User: What surface does this binder cover?

Advisor: It covers a long, largely hydrophobic stretch of helices, edged with charged residues and loops, on a BRO1 domain-containing protein from Ditylum brightwellii. All structures and binding changes here come from a computational model, not from measurement.

User: The target sequence is: MMYEMVMTLATLAIGKIGAASDARNIRDYPLAGRELKKAAGMVQCLAEEQLPQWVSHKSSSDTLGKDLPVEASIGFCEAFQILCLAVGQQMAVATVLAKPTVPNYSLLAKLCLGISEHMELFNSTMNSKAALEKEKIDSDFFTVIAFETQFHRALSLYFSARSLWDAHDFGVAIPMMK

The starting binder, a 77-residue minibinder, is: SSDEIKDKIKKTFYNLFTLFFKRFLINFDIFFALYLIDDDDDDDDDDNKKIKKELEELIKKYDKKFDKKFEKILKDN

This is the structural model for those sequences.
């Protein structure tokens, strides 16, 4: 009963990632972001409410599979939520970039840094709270996450530099060079 | 046994988890590449036009690869 509910909700959250990809493909970035927020909320509910409730009532035979105690899935759902928020923030970046006007580069820099920080937090949460699940996931996925972390950090620096050039900040910087 | 069924369900779940997120991440990386080419003042350059076309073809190639992997996961479970 609890097992089926937990796995159904977690799988439906993956379905929301698919819905977000479909919305992105038709360039509806706000809809994509909303679907990712729904996925984040679903797995947050699992981590904060459903799984702790199951843990408090579980018997020794209640598991999510061989060598997967219910407690370990709380950390995985926390990491899942973090990744949903990271890719949701990518849709905020896409929304800004899709406008026909000159984008707010300072905002883009902050958004990209936040994405990079969420990717780092995803990795550290998997390592510290979901190591048993991490062992069952293809390691190339975490190589992709590590790349995305560095890629968005580099984008943050690019947009920061772009902001300074376009905002004519040369006048402010020159007096401070003394 | 019950644990064997749960292990198969979790294996399927992890495969779907990584497949759907990788598609989203890779497609967004290509979105950025296309944005940077269009933001370039030299977007009339023949080399930029060739790179843009290659990136658009890469999107289609990856989408076909995703479809194959998704079908395999469903068939195996």
């Amino acid at each position: 009963m609890m097992y089926e509910m937990v796995m159904t909700l977690a799988t439906l959250a993956i379905g929301k990632i698919g819905a977000a990809s479909d919305a992105r493909n038709i360039r509806d970035y706000p809809l994509a972001g909303r679907e990712l927020k729904k996925a984040a909320g679903m797995v947050q509910c699992l981590a904060e409410e459903q799984l702790p409730q199951w843990v408090s009532h579980k018997s020794s035979s209640d598991t999510l599979g061989k060598d997967l105690p219910v407690e370990a899935s709380i950390g995985f759902c926390e990491a899942f939520q973090i990744l949903c928020l990271a890719v949701g923030q990518q849709m905020a970046v896409a929304t800004v970039l899709a406008k026909p006007t000159v984008p707010n580069y300072s905002l883009l820099a902050k958004l990209c840094l936040g994405i990079s920080e969420h990717m780092e937090l995803f990795n550290s949460t998997m390592n510290s709270k979901a190591a048993l699940e991490k062992e069952k996931i293809d390691s190339d996925f975490f190589t992709v996450i590590a790349f995305e972390t560095q890629f968005h950090r580099a984008l943050s620096l690019y947009f920061s530099a772009r902001s300074l050039w376009d905002a004519h900040d040369f006048g402010v910087a020159i007096p401070m060079m003394k | 046994s019950s644990d064997e069924i749960k292990d198969k369900i979790k294996k399927t779940f992890y495969n779907l988890f990584t497949l759907f997120f990788k598609r989203f991440l890779i497609n967004f990386d290509i979105f950025f590449a296309l944005y940077l080419i269009d933001d370039d003042d030299d977007d009339d350059d023949d080399d930029n036009k060739k790179i843009k076309k290659e990136l658009e073809e890469l999107i289609k190639k990856y989408d076909k690869k995703f479809d194959k992997k998704f079908e395999k996961i469903l068939k195996d479970n």

In its first helix, Leu25 touches target Glu148, and Leu36 touches target Tyr158. Is L25I with L36I likely to strengthen binding?

Advisor: No, the prediction is that it weakens it. Ile25 adds target Val87 and Met119, but Ile36 only grazes Tyr158, and the binder's N-terminal end loses contacts with the target's Thr63 loop. Either loss could be responsible.

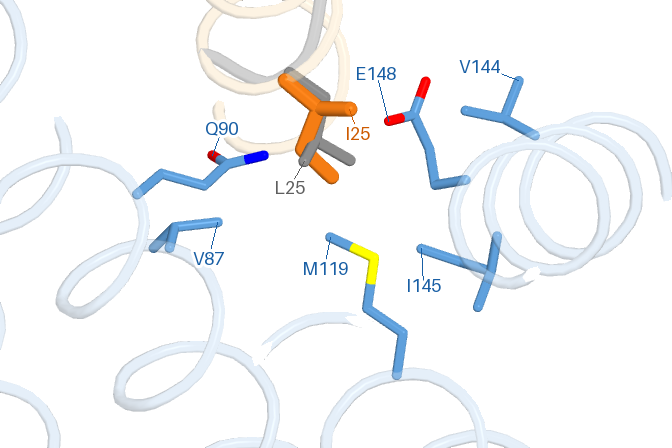
L25I near target Val87, Met119 and Glu148, with the old side chain gray, the new one orange and target residues blue. Only one of the repeated predictions is pictured each time, with dashes for its possible hydrogen bonds; the text counts only contacts that most of the models share.

User: Binder Phe21 rests against target Ile17, Phe80, Leu83, Val87 and Phe141. Is binding lower or higher after F21L plus L25I?

Advisor: Lower, as modelled. Leu21 gains target Cys84 but gives up Ile17 and Phe141, and the loop contacts slip again. Leucine may be too small to span this pocket.

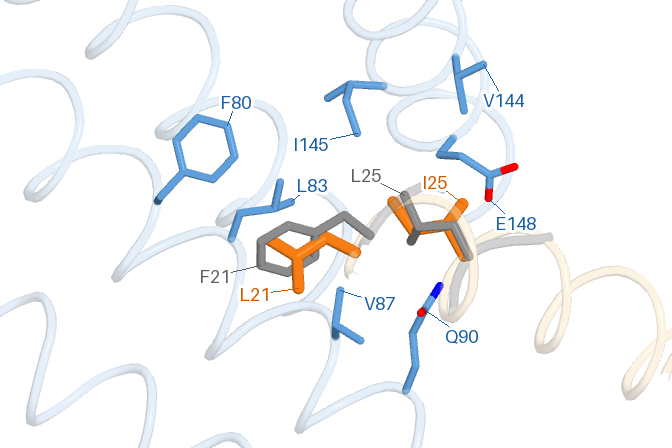
F21L and L25I beside target Phe80, Leu83, Val87 and Glu148.

User: Binder Ile9 brushes target Tyr3 and Met7, and binder Arg23 brushes Gly18 and Ser21. What is your best estimate for I9W with R23L?

Advisor: Binding is preserved, by this estimate. Trp9 reaches target Val6, Met7, Ala10, Pro69 and Glu71, while Leu23 meets Ala20, Ser21 and Val87. The binder sits differently, however, so these contacts do not simply add to the old ones. The starting design remains the baseline.

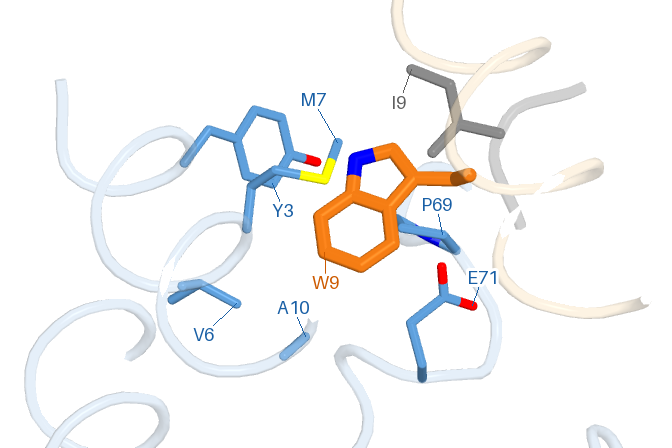
I9W among target Val6, Met7, Ala10, Pro69 and Glu71.

User: Binder Phe17 contacts target Phe76, Phe80, Phe122 and Phe141, and binder Phe31 contacts Ala94 and Leu97. Is binding diminished in the F17L, F31L mutant?

Advisor: No, it is predicted to be undiminished. Leu17 keeps target Phe76 and Phe80 and adds Ile14, while Leu31 trades Leu97 for Tyr29. Smaller hydrophobic side chains seem adequate at both sites.

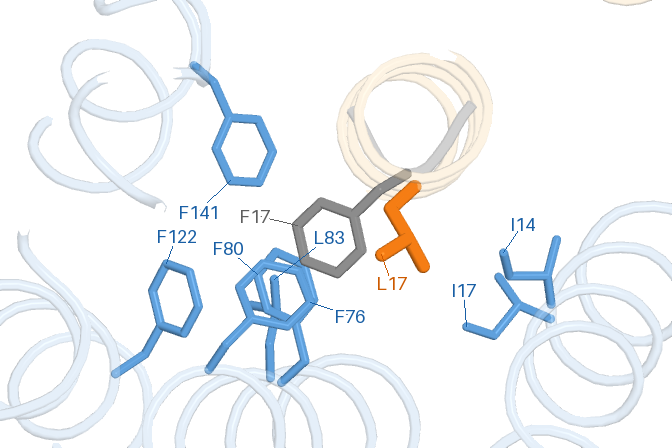
F17L near target Ile14, Phe76, Phe80, Phe122 and Phe141.

User: Binder Phe13 lies on target Met7, Ala10, Ile14, Phe76 and Phe80. Ile59, in the binder's second helix, has no steady contact. Should I prioritize F13M with I59Q?

Advisor: Yes; predicted binding rises, and this mutant becomes the baseline. Met13 leaves the two target phenylalanines and adds Thr11, while Gln59 just skims Arg24. Binder Phe17 shifts toward target Ile14 and Ile17. Flexible methionine may ease crowding among the rings, though neither change is tested alone.

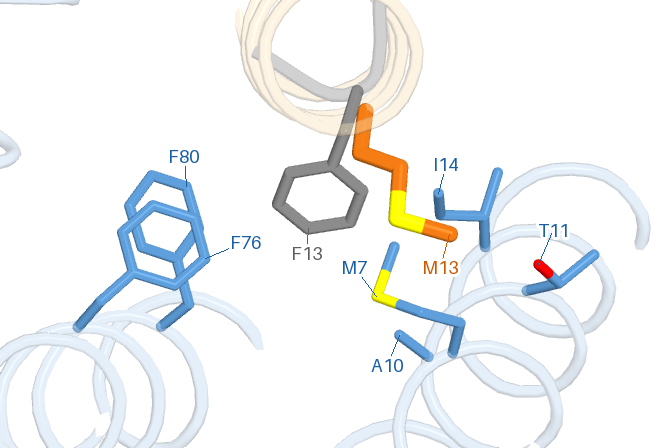
F13M with target Met7, Ala10, Thr11, Ile14, Phe76 and Phe80.

User: Binder Lys11 now hydrogen-bonds to the backbone of target Lys136, and Leu25 still touches Glu148. Is K11Q with L25I likely to strengthen binding?

Advisor: No, the model suggests it is neutral. Glutamine can also donate a hydrogen bond and keeps this one, while Ile25 adds target Met119. L25I looks tolerable, casting suspicion on its partners in the earlier mutants.

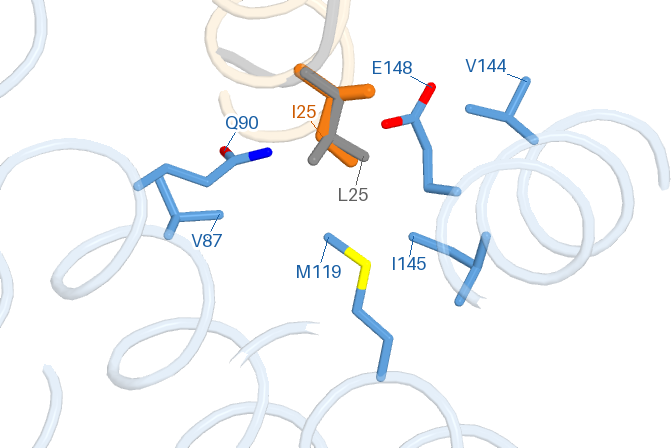
L25I near target Met119, Val144 and Glu148.

User: Binder Lys6 leans on target Tyr3, and binder Asn27 on Arg24. Is binding lower or higher after K6L and N27D?

Advisor: Neither; it is computed to be essentially the same. Leu6 keeps target Tyr3, and Asp27 forms a salt bridge with Arg24. Binder Asp7 loses hold of target Gly65 and Lys66, perhaps offsetting any gain.

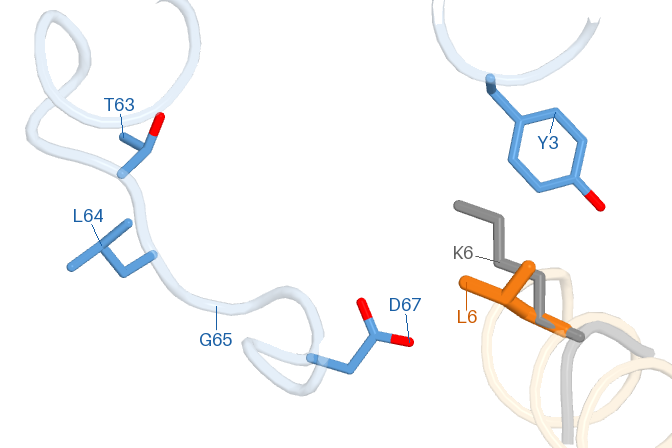
K6L beside target Tyr3, Thr63, Leu64 and Gly65.

User: Binder Phe31 covers target Tyr29, Ala94 and Leu97, with Asn27 against Arg24. Would you estimate that N27L with F31D strengthens, weakens or preserves binding?

Advisor: Preserves it, by this estimate. Leu27 stays on target Arg24, and Asp31 exchanges hydrophobic packing for salt bridges with Arg24 and Arg27. Position 31 apparently borders both nonpolar and positive surface and can use either.

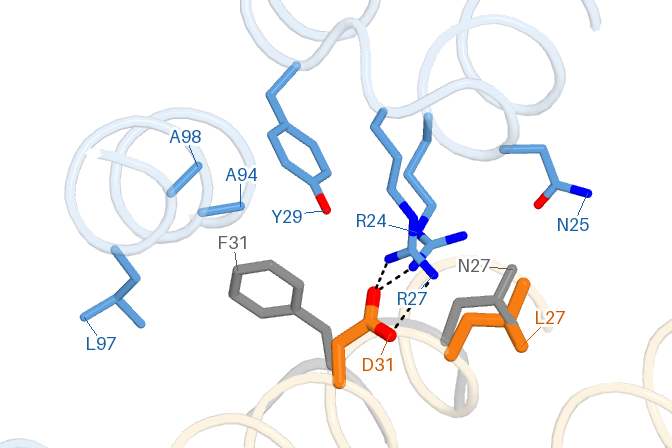
F31D and N27L near target Arg24, Arg27, Tyr29, Ala94 and Leu97.

User: Binder Phe17 now touches target Ile14, Ile17, Phe76 and Phe80, while Lys69 in the second helix has no lasting contact. Does F17L with K69E diminish binding?

Advisor: No, predicted binding is enhanced, and both changes join the baseline. Leu17 keeps all those neighbours except Ile17, and Glu69 makes no steady contact either. The contacts do not explain the gain. F17L was part of a neutral pair earlier, so its partner or the new background may matter.

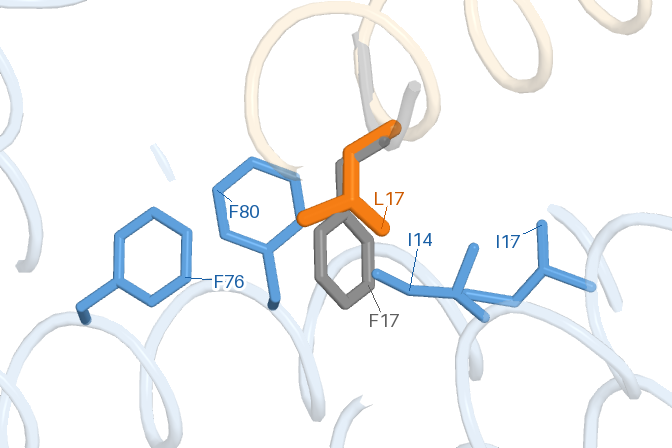
F17L among target Ile14, Ile17, Phe76 and Phe80.

User: Binder Phe21 sits in its pocket, and binder Phe24 contacts target Ala20, Ser21, Arg24, Leu36, Val87 and Met91. Should I prioritize F21S with F24E?

Advisor: No; predicted binding falls sharply. Ser21 retains only target Phe80 and Phe141. Glu24 hydrogen-bonds to target Ser21 and pairs with Arg24, but loses Ala20, Leu36 and Met91, and contacts with the Thr63 loop slip. The polar bonds probably cannot repay the lost hydrophobic burial.

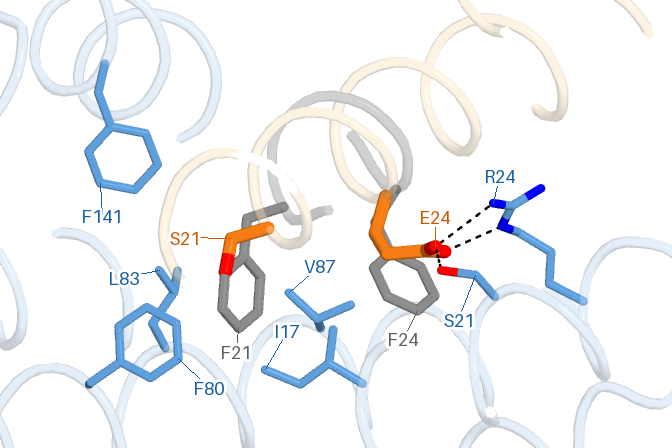
F24E and F21S with target Ser21, Arg24, Phe80, Val87 and Phe141.

User: In this baseline, binder Asn27 still meets target Arg24, and Phe31 meets Tyr29, Ala94 and Leu97. Is N27L with F31D likely to strengthen binding here?

Advisor: No, it is again predicted to be neutral. Asp31 bridges to the same two target arginines, supporting the idea of an even trade.

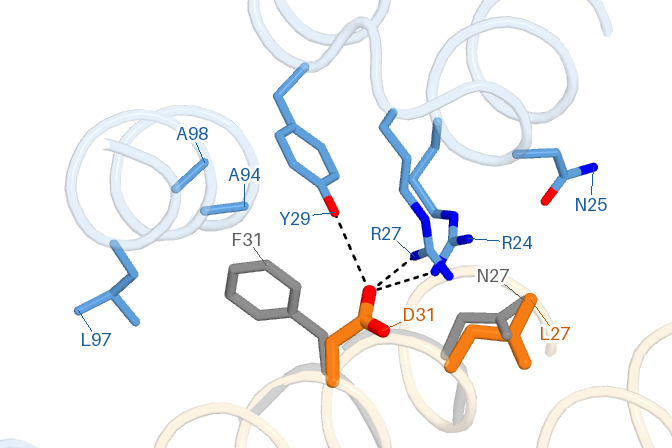
F31D and N27L beside target Arg24, Arg27, Tyr29 and Leu97.

User: Binder Phe32 rests on target Leu97, Leu155, Tyr158 and Phe159, and Leu25 on Glu148. Is binding lower or higher after L25I with F32M?

Advisor: Neither, in the model. Met32 swaps target Tyr158 for Phe151 and Ile25 adds Met119 and Val144, while binder Phe28 loses Phe151 and Leu155. Methionine seems to fill this patch about as well as a ring.

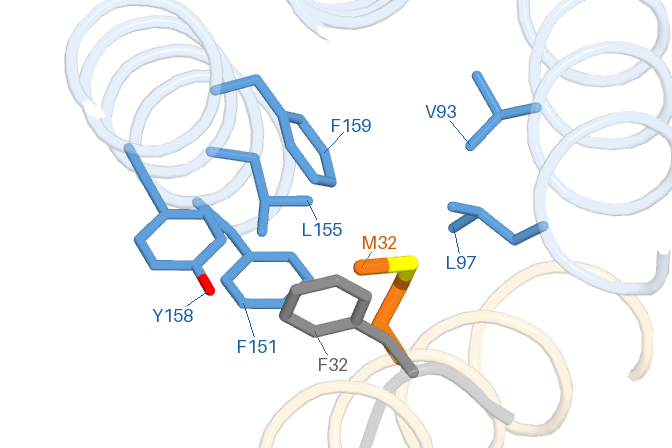
F32M among target Leu97, Phe151, Leu155, Tyr158 and Phe159.

User: Binder Asp39 forms a salt bridge with target Arg162, and Leu25 lies against Glu148. What do you estimate for L25Q with D39N?

Advisor: Predicted binding is preserved. Gln25 hydrogen-bonds to target Gln90 and touches Val144 and Glu148, while Asn39 has no steady contact. The salt bridge may be worth little, or the new hydrogen bond may compensate.

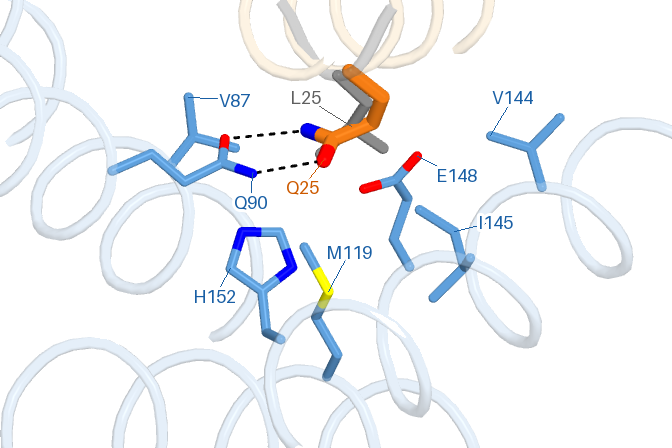
L25Q near target Gln90, Val144 and Glu148.

User: Binder Tyr14 touches target Phe76, Lys136 and Ile137 and hydrogen-bonds to Glu133. Binder Phe21 spans its pocket from target Ile17 to Phe141. Is binding diminished with Y14M and F21L?

Advisor: Yes, the prediction is diminished binding. Met14 loses the hydrogen bond and target Lys136, Leu21 loses Val87 and Phe141, and loop contacts slip. Every mutant that shrinks Phe21 fares worse, suggesting the ring matters, although each carries a second change.

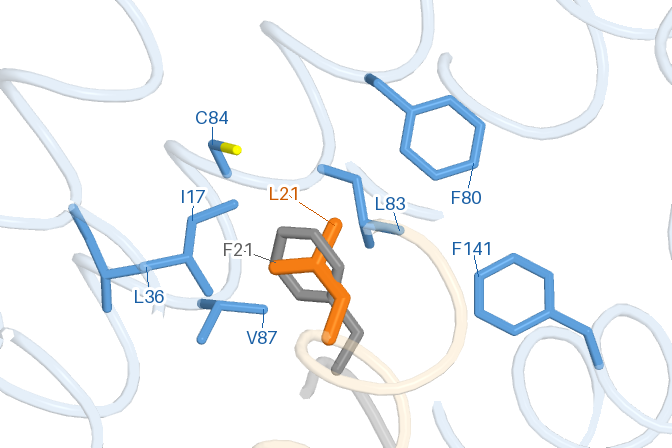
F21L with target Ile17, Phe80, Leu83, Val87 and Phe141.

User: Binder Phe24 nestles against target Leu36, Val87 and Met91, and binder Tyr35 touches Leu97. Should I prioritize F24D with Y35G?

Advisor: No; predicted binding drops steeply, and the model cannot place the binder reliably, so there are no new contacts to interpret. Aspartate would put a charge into a largely nonpolar pocket, and glycine removes packing and can destabilize a helix. Either could contribute.

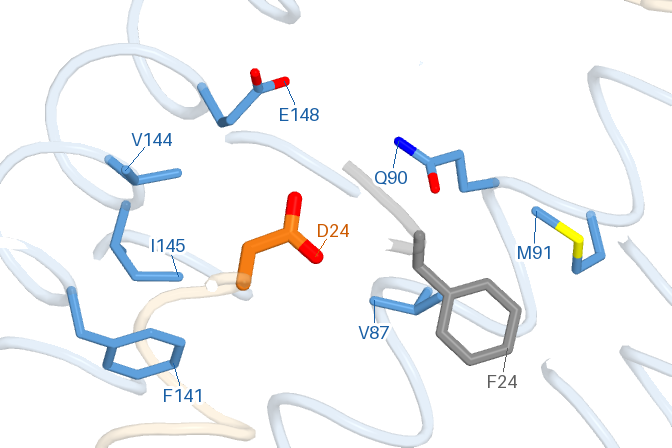
F24D laid onto the baseline's pose, near target Val87, Gln90, Met91 and Phe141.

User: Which design comes out best overall?

Advisor: The baseline carrying F13M, I59Q, F17L and K69E. It is predicted to bind far better than the start, with a confidently modelled interface.

Its sequence is: SSDEIKDKIKKTMYNLLTLFFKRFLINFDIFFALYLIDDDDDDDDDDNKKIKKELEELQKKYDKKFDKEFEKILKDN

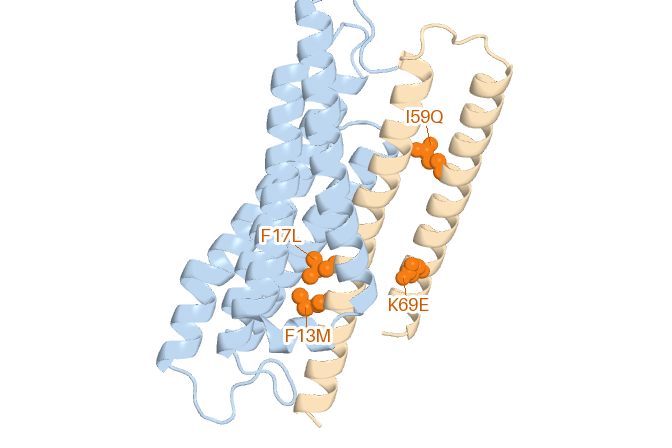
The final complex, with the target pale blue, the binder pale orange and the changed side chains as orange spheres.

User: What does this target want from a binder?

Advisor: The predictions favor a long helix with a hydrophobic face, centred on aromatic rings at binder positions 21 and 24. Phe21 spans target Ile17, Phe80 and Phe141, and Phe24 sits against Leu36, Val87 and Met91. Medium hydrophobic side chains, methionine at binder position 13 and leucine at 17, suit the surface around target Ile14. Toward the other end, binder Phe28 and a phenylalanine or methionine at 32 cover the patch around target Leu155.

Binder positions 25, 27 and 31 accept polar or nonpolar residues, and new salt bridges there bring no predicted net gain. Since all changes come in pairs, individual roles remain inferences. The model favors keeping binder Tyr14, Tyr35, Leu36 and the contacts with the target's Thr63 loop, and above all avoiding smaller residues at 21 and acidic ones at 24.